Designing an antibody against the acyl carrier protein AcpXL

The target is AcpXL, an acyl carrier protein from Luteibacter, and the binder is an antibody Fv, made of heavy-chain and light-chain variable domains.

Target sequence: MNVSPLADHVGEQIIAIVARQTHVEPASLVPEATLKDLGISSLDAIELIFELEEHFDIHFPDEGANFESDSVGHLISAVQAALTAQSGHTGTVV

Starting design: VH: QVQLVQSGAEVKKPGSSVKVSCKASGGSLSRLALSWVRQAPGQGLEWMGGIITIFGRTNYAQKFQGRVTITADESTSTAYMELSSLRSEDTAVYYCARIAVSRRSGRPFDIWGQGTMVTVSS VL: DIQMTQSPSTLSASVGDRVTITCRASQSIRSYLAWYQQKPGKAPKLLIYKASNLQSGVPSRFSGSGSGTEFTLTISSLQPDDFATYYCQQSYNTLATFGGGTKVEIK

Predicted starting complex, target first:
Amino acid sequence: MNVSPLADHVGEQIIAIVARQTHVEPASLVPEATLKDLGISSLDAIELIFELEEHFDIHFPDEGANFESDSVGHLISAVQAALTAQSGHTGTVV
Amino acid sequence: QVQLVQSGAEVKKPGSSVKVSCKASGGSLSRLALSWVRQAPGQGLEWMGGIITIFGRTNYAQKFQGRVTITADESTSTAYMELSSLRSEDTAVYYCARIAVSRRSGRPFDIWGQGTMVTVSS
Amino acid sequence: DIQMTQSPSTLSASVGDRVTITCRASQSIRSYLAWYQQKPGKAPKLLIYKASNLQSGVPSRFSGSGSGTEFTLTISSLQPDDFATYYCQQSYNTLATFGGGTKVEIK
Repeated sequence: MNVSPLADHVGEQIIAIVARQTHVEPASLVPEATLKDLGISSLDAIELIFELEEHFDIHFPDEGANFESDSVGHLISAVQAALTAQSGHTGTVV
Repeated sequence: QVQLVQSGAEVKKPGSSVKVSCKASGGSLSRLALSWVRQAPGQGLEWMGGIITIFGRTNYAQKFQGRVTITADESTSTAYMELSSLRSEDTAVYYCARIAVSRRSGRPFDIWGQGTMVTVSS
Repeated sequence: DIQMTQSPSTLSASVGDRVTITCRASQSIRSYLAWYQQKPGKAPKLLIYKASNLQSGVPSRFSGSGSGTEFTLTISSLQPDDFATYYCQQSYNTLATFGGGTKVEIK
């Protein structure tokens, strides 16, 4: 199931990572579901931060890394925002 | 390599408080999960509580709820555990330890401070 | 809280013996189980993480097994350096708990 390189693929990868790390069924990871309501603990959440940073080669700001109460959709948006910020930084036109 | 270095031994009177420090060297506190564990003479390990610094989130064992406060000061890379209303049964070695939270580690306490002896006596 | 029951509390053994220590959780902790060694006057030292993974620098005579509620630490051939106290610890949730410990003594 290959989709366009960036937007579709990121969401699928995040859902796979969250499901693997937290043992939550992938089908329950709908955009409006919050990590807290899925039973994802604060230890799960900090592990997710580090796993996402490693997988996508990104760095969340300490402030922006506080997604314990955020939704799956917000998590995906945060990763995409971090990817865009790093791409813009490294892609500065000469 | 992160190392955890704790403050020195203390002798306290009953009813007073103790504040033990745990300094992280070779790394930042901003993204640490730390626990405090104590061990009375001849006894086993007893988890007291912990802090996840990026969230500012503390969790305490029910036995210590209301007497223990765990904090972190990122500017000095130092965490603190304060235990109030001390009793003789609080005489113990107090450890800080890092919880490993990456690469599917299973959350072991992989780095320990050297321990701080706290003696509570009249 | 998740109760961790460790057995035996004390074990007498000779150098060369195979030693087995058991840890049982009051509910499933999957593989969120660690084993520690502690010698008198020293901080605990991590031996096994995630039930069965050997920590770097730990001799291969140590092994861990189990998942769910029952876990075992094995020392295949006891050495003089192995006389110590051993603890299991769960980290499945934010309220970590330790087993009561197993003191391994010279027979």

The site centers on the target's helical stretch from Ser42 to Glu53, where greasy side chains lie among acidic ones. It extends to Arg20, Gln21 and His23 and to the loop from His59 to Glu68. Numbering is sequential along each chain, not by an antibody convention.

Nothing here is measured in a laboratory: every structure and every effect is a computer prediction. Each round makes one or two swaps in the parent, the best design so far, and is compared with it.

The first round changes light-chain tyrosine 32 to glycine, and the variant ranks lower. The tyrosine only grazes the target's Gln21 and His23, and glycine makes no lasting contact. Heavy-chain Ser30 and Arg103 gain polar contacts, but packing is lost against the target's His23, Leu43 and Glu47. The ring may therefore support neighboring binder residues. The starting design remains the parent.

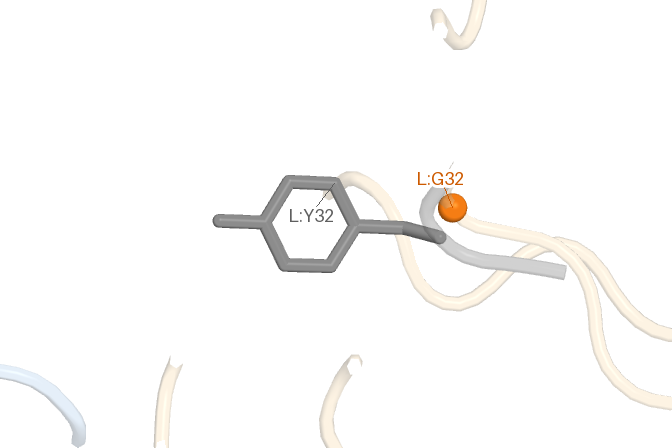
Light-chain tyrosine 32 to glycine, with the old binder overlaid on the new pose and no target residue near enough to draw; close-ups show old side chains gray, new ones orange and target residues blue. Only one of the repeated predictions is pictured each time, with dashes for its possible hydrogen bonds; the description keeps to bonds found in a majority of the models.

Swapping heavy-chain isoleucine 52 to methionine gives a poorer predicted binder. Both side chains lie against the target's Ser42, Leu43 and Ile46, and heavy-chain Arg31 even gains contact with the target's His59. The contacts do not explain the drop, though a stiff, branched side chain may fit better than a flexible one.

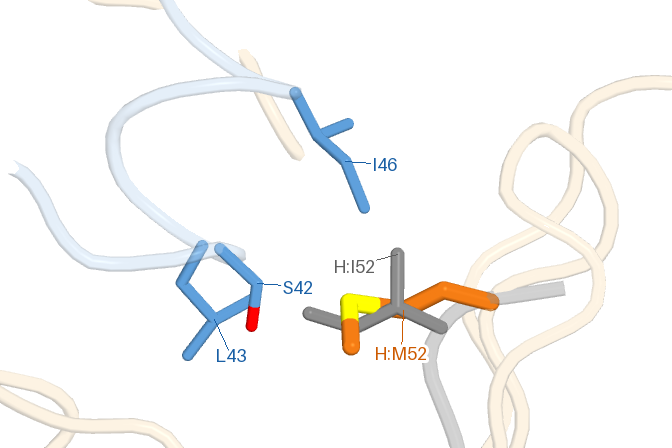
Heavy-chain isoleucine 52 to methionine, with target Ser42, Leu43 and Ile46.

The next round pairs heavy-chain serine 30 to aspartate with light-chain tyrosine 32 to leucine, and it ranks lower. Serine's faint contact with the target's Asp62 disappears, as do tyrosine's with Gln21 and His23. An aspartate near Asp62 could be repelled, but the ring is also gone again, so either swap may be responsible.

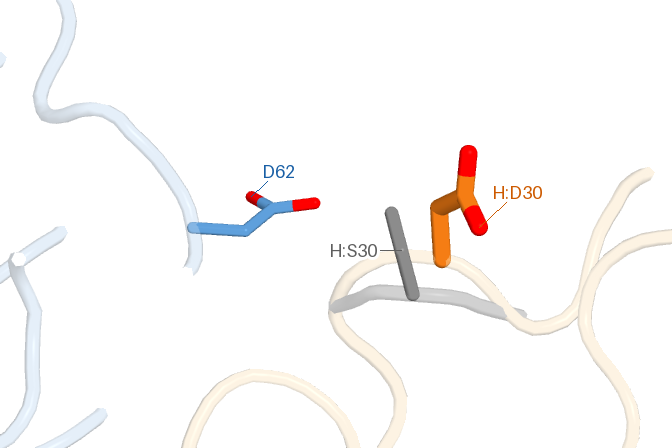
Heavy-chain serine 30 to aspartate, with target Asp62.

Heavy-chain phenylalanine 55 to tyrosine, together with light-chain threonine 94 to isoleucine, makes a poorer predicted binder. In the parent, the phenylalanine rests on the target's Ser42, Ala45, Ile46, Ile49 and Asn66, and the threonine on Leu43. The variant cannot be placed reliably, so its contacts are unknown. Tyrosine's hydroxyl may be costly to bury in this largely greasy spot.

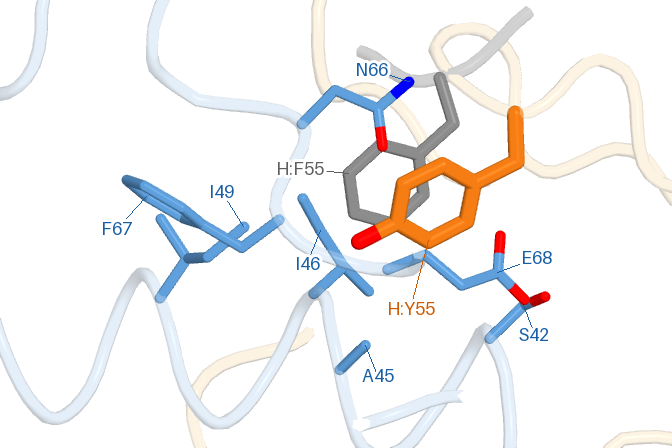
Heavy-chain phenylalanine 55 to tyrosine, with target Ser42, Ala45, Ile46, Ile49 and Asn66.

With heavy-chain isoleucine 52 to leucine, the design ranks lower. Leucine still reaches the target's Ser42 and Ile46 but misses Leu43. Taken with the methionine result, this suggests that greasiness alone is not enough and that isoleucine's branch close to the backbone matters.

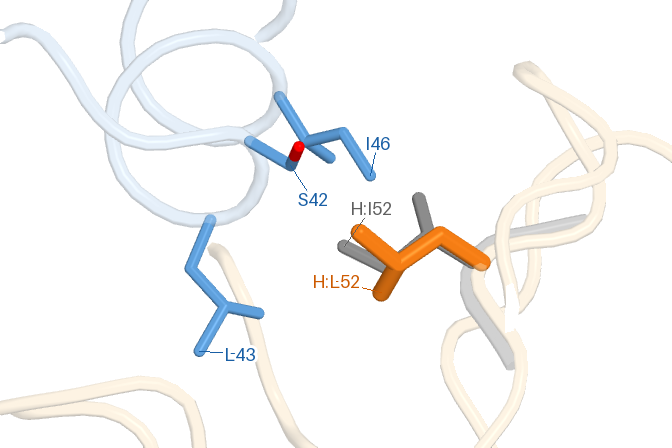
Heavy-chain isoleucine 52 to leucine, with target Ser42, Leu43 and Ile46.

Changing heavy-chain valine 101 to phenylalanine and arginine 103 to threonine yields a poorer predicted binder. The parent's valine nestles against the target's Ile46 and Phe50, and its arginine forms a salt bridge with Glu54. The variant's position on the target is uncertain. The larger ring may crowd the helix, and threonine cannot supply the positive charge, but these effects cannot be separated.

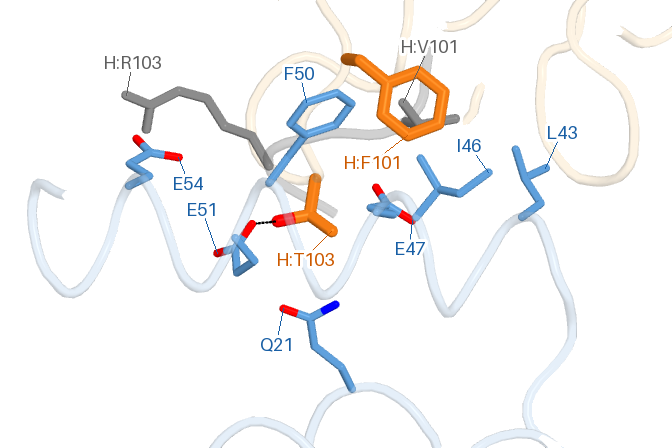
Heavy-chain valine 101 to phenylalanine and arginine 103 to threonine, with target Ile46, Phe50 and Glu54.

A round combining heavy-chain arginine 103 to tyrosine and arginine 104 to tryptophan ranks lower. It removes a possible repulsion between Arg104 and the target's Arg20, but also the charge that pairs with Glu54. No dependable arrangement of the complex emerges. Trading positive charges for bulky rings plausibly suits this acidic surface poorly.

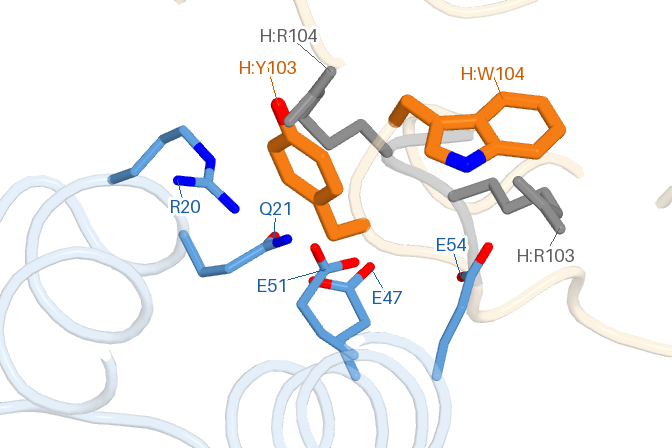
Heavy-chain arginine 103 to tyrosine and arginine 104 to tryptophan, overlaid on the parent's pose, with target Arg20 and Glu54.

Heavy-chain serine 30 to glycine plus arginine 31 to methionine produces a far poorer predicted binder. The parent's Arg31 lies on the target's Phe50, forms salt bridges with Glu53 and Asp62, and hydrogen-bonds to the backbone of Phe60, while Ser30 only brushes Asp62. The variant has no trustworthy placement. Methionine is long but uncharged, making the loss of arginine the likelier cause, although both swaps could contribute.

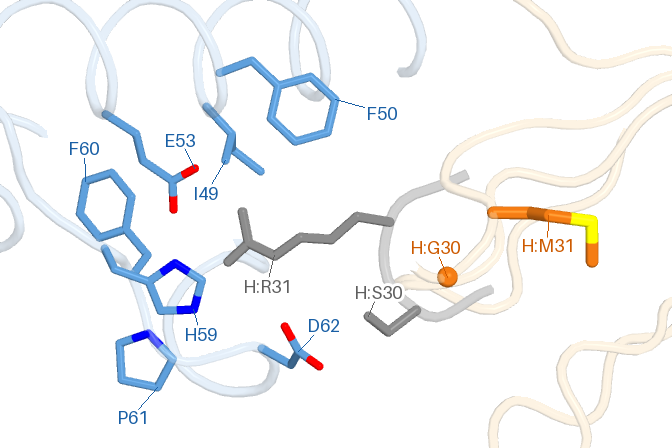
Heavy-chain serine 30 to glycine and arginine 31 to methionine, overlaid on the parent's pose, with target Phe50, Glu53, Phe60 and Asp62.

Heavy-chain phenylalanine 55 to tyrosine returns, now with light-chain serine 91 to arginine, and the design ranks far lower. The serine has no stable target contact to lose, and the model cannot say reliably how the variant sits. Tyrosine may again disturb the packing around the target's Ile46, or the long arginine may crowd the binder's own loops. Neither swap is tested alone.

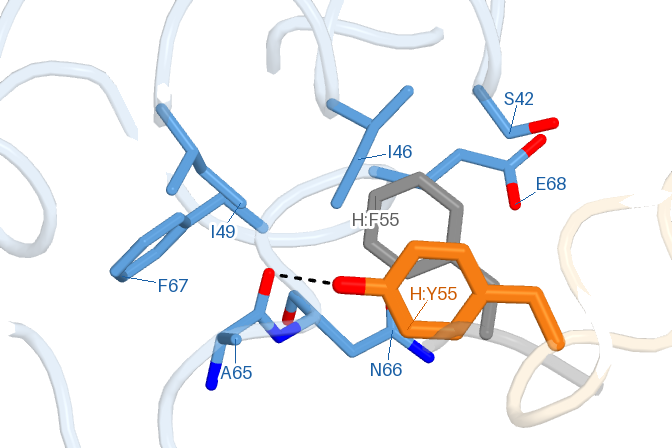
Heavy-chain phenylalanine 55 to tyrosine, with target Ser42, Ile46, Ile49 and Asn66.

When heavy-chain serine 30 goes to isoleucine and arginine 31 to tyrosine, the result is a far poorer predicted binder. Its placement is too uncertain to read contacts from. Tyrosine might lie against the target's Phe50, but like methionine it offers no charge to Glu53 and Asp62. The accompanying isoleucine keeps that explanation tentative.

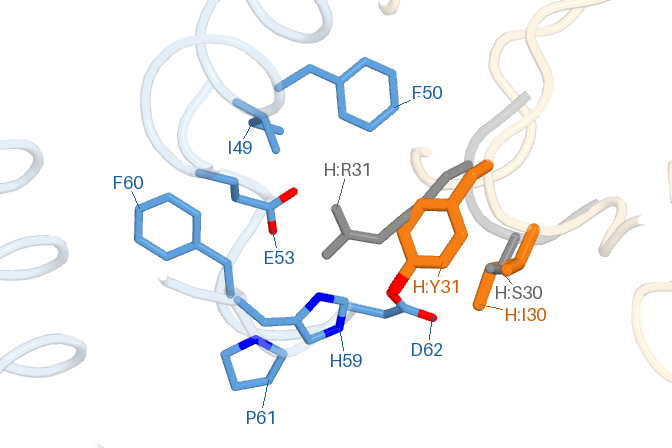
Heavy-chain serine 30 to isoleucine and arginine 31 to tyrosine, overlaid on the parent's pose, with target Phe50, Glu53, Phe60 and Asp62.

The next round swaps heavy-chain isoleucine 54 to leucine and light-chain threonine 94 to aspartate, and it ranks higher. Leucine keeps contact with the target's Ile46 and Ala65 and adds Asp62. Where threonine simply leans on Leu43, aspartate sits against Ser41 and Ser42 and hydrogen-bonds to Ser42 and to the backbone of Ser42 and Leu43. These residues begin a helix, where exposed backbone NH groups welcome a negative charge, perhaps enough to offset the nearby Glu68.

Elsewhere, heavy-chain Arg103 gains packing on the target's Gln21, and heavy-chain Phe55 loses it on Ser42. The gain cannot be assigned to either swap alone, and both pass into the new parent.

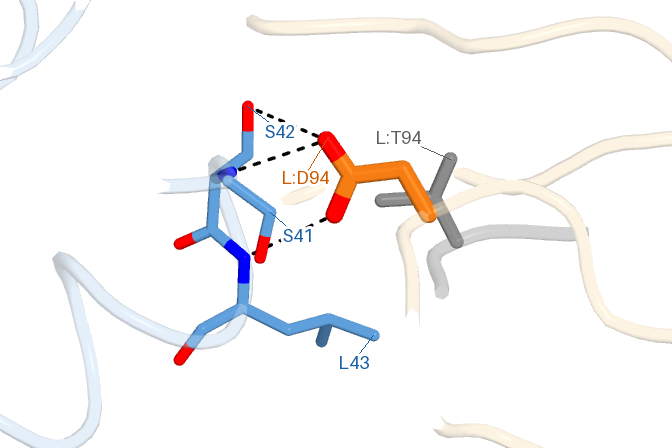
Light-chain threonine 94 to aspartate, with target Ser41, Ser42 and Leu43.

Heavy-chain phenylalanine 55 to leucine, with light-chain isoleucine 29 to valine, ranks about level with the parent. Leucine gives up the ring's contacts with the target's Ala45, Ile46, Ile49 and Asn66 and touches Ser42 and Phe67 instead. Neither light-chain side chain holds a contact with the target. An aromatic ring thus seems dispensable in this setting, but neither swap is kept.

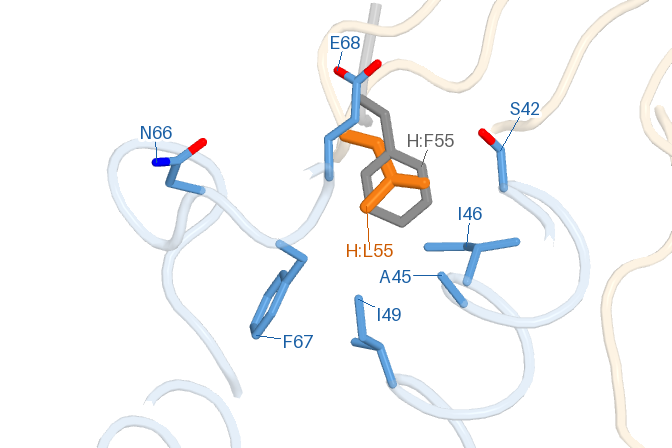
Heavy-chain phenylalanine 55 to leucine, with target Ser42, Ala45, Ile46, Ile49, Asn66 and Phe67.

Changing heavy-chain alanine 33 to valine makes a better predicted binder. Alanine has no sustained contact, whereas valine reaches the target's Ile46, probably filling a small gap in the greasy core. Heavy-chain Phe55 also gains a backbone hydrogen bond to the target's Asn66, while heavy-chain Ile99 loses its packing on Leu43. This design becomes the parent.

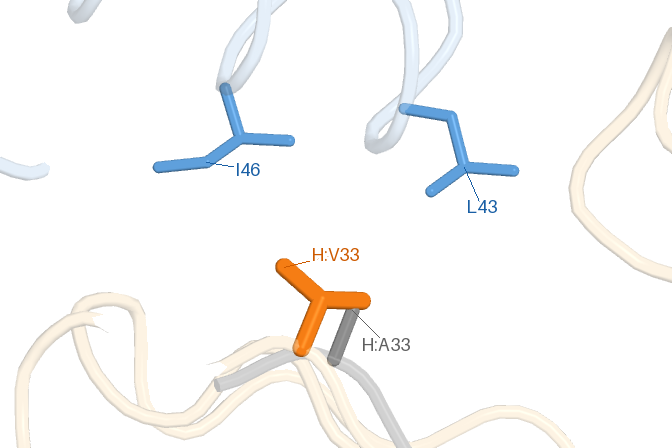
Heavy-chain alanine 33 to valine, with target Leu43 and Ile46.

Heavy-chain arginine 31 to asparagine ranks far lower. Asparagine still touches the target's Phe50, but the salt bridges to Glu53 and Asp62 and the hydrogen bonds to His59 and the Phe60 backbone vanish. Heavy-chain Ser30 also loses its hydrogen bond to Asp62, and heavy-chain Arg57 its packing on Glu68. This swap isolates position 31 and suggests, as the methionine and tyrosine variants do, that reach and positive charge are needed together.

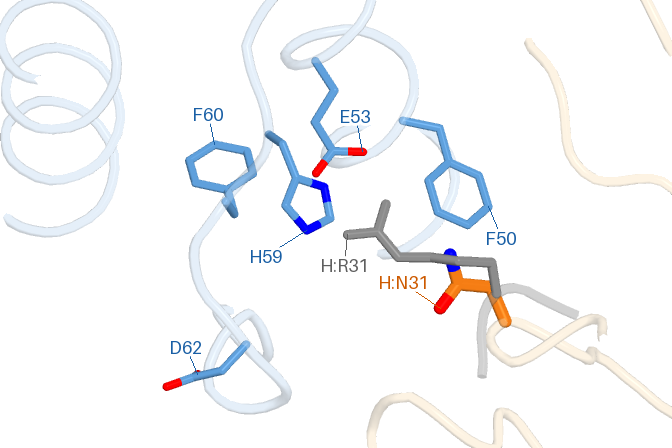
Heavy-chain arginine 31 to asparagine, with target Phe50, Glu53, His59, Phe60 and Asp62.

Combining heavy-chain phenylalanine 55 to leucine with arginine 57 to alanine leaves a poorer predicted binder. Leucine meets the target's Ser42, Ile46 and Phe67, but the backbone hydrogen bond to Asn66 is gone, and heavy-chain Leu54 slips off Ala65. Alanine only skims Ser42 and cannot replace arginine's salt bridge to Glu68. Since leucine is tolerated in an earlier round, the lost charge is the likelier cause, though that comparison involves a different parent.

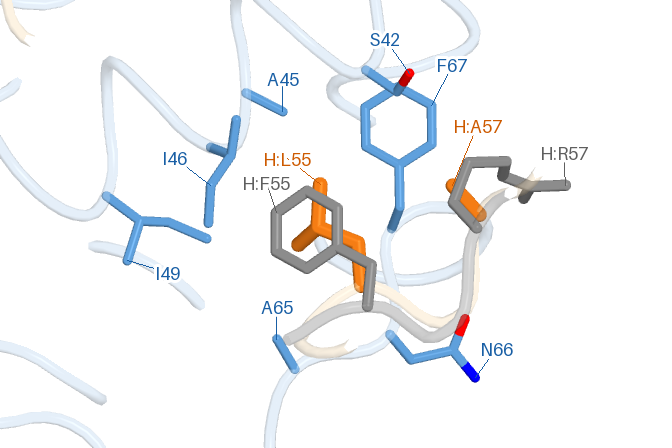
Heavy-chain phenylalanine 55 to leucine and arginine 57 to alanine, with target Ser42, Ile46, Ala65, Asn66 and Phe67.

The best design overall carries heavy-chain alanine 33 to valine, heavy-chain isoleucine 54 to leucine and light-chain threonine 94 to aspartate. It is a far better predicted binder than the start, and its interface is modelled with confidence.

Final design: VH: QVQLVQSGAEVKKPGSSVKVSCKASGGSLSRLVLSWVRQAPGQGLEWMGGIITLFGRTNYAQKFQGRVTITADESTSTAYMELSSLRSEDTAVYYCARIAVSRRSGRPFDIWGQGTMVTVSS VL: DIQMTQSPSTLSASVGDRVTITCRASQSIRSYLAWYQQKPGKAPKLLIYKASNLQSGVPSRFSGSGSGTEFTLTISSLQPDDFATYYCQQSYNDLATFGGGTKVEIK

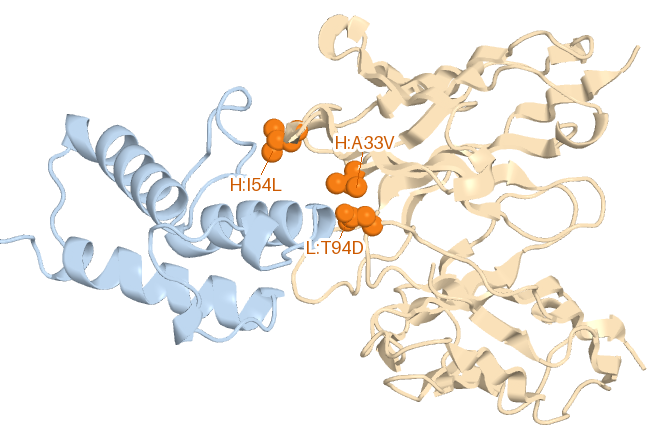
The final complex, with the target pale blue, the binder pale orange and the side chains that differ from the start as orange spheres.

For this target, the predictions favor a closely fitted greasy core ringed by positive charge. Heavy-chain Val33, Ile52, Leu54, Phe55 and Val101 gather around the target's Ile46, with isoleucine preferred at 52 and a nonpolar side chain at 55. Heavy-chain Arg31 has the clearest support as an anchor, bridging the target's Glu53 and Asp62. Heavy-chain Arg57, Arg103 and Arg107 meet the target's Glu68, Glu51 and the Asp44 and Glu47 pair, respectively. At the start of the helix, light-chain Asp94 provides a short hydrogen-bond acceptor, though its benefit is seen only alongside heavy-chain Leu54.

The predictions argue against neutralizing heavy-chain Arg31, reshaping heavy-chain Ile52 or stripping the ring from light-chain Tyr32. On the weaker evidence of paired swaps, they also discourage removing heavy-chain Arg57 or Arg103, and placing tyrosine at heavy-chain 55 or a bulky ring at heavy-chain 101.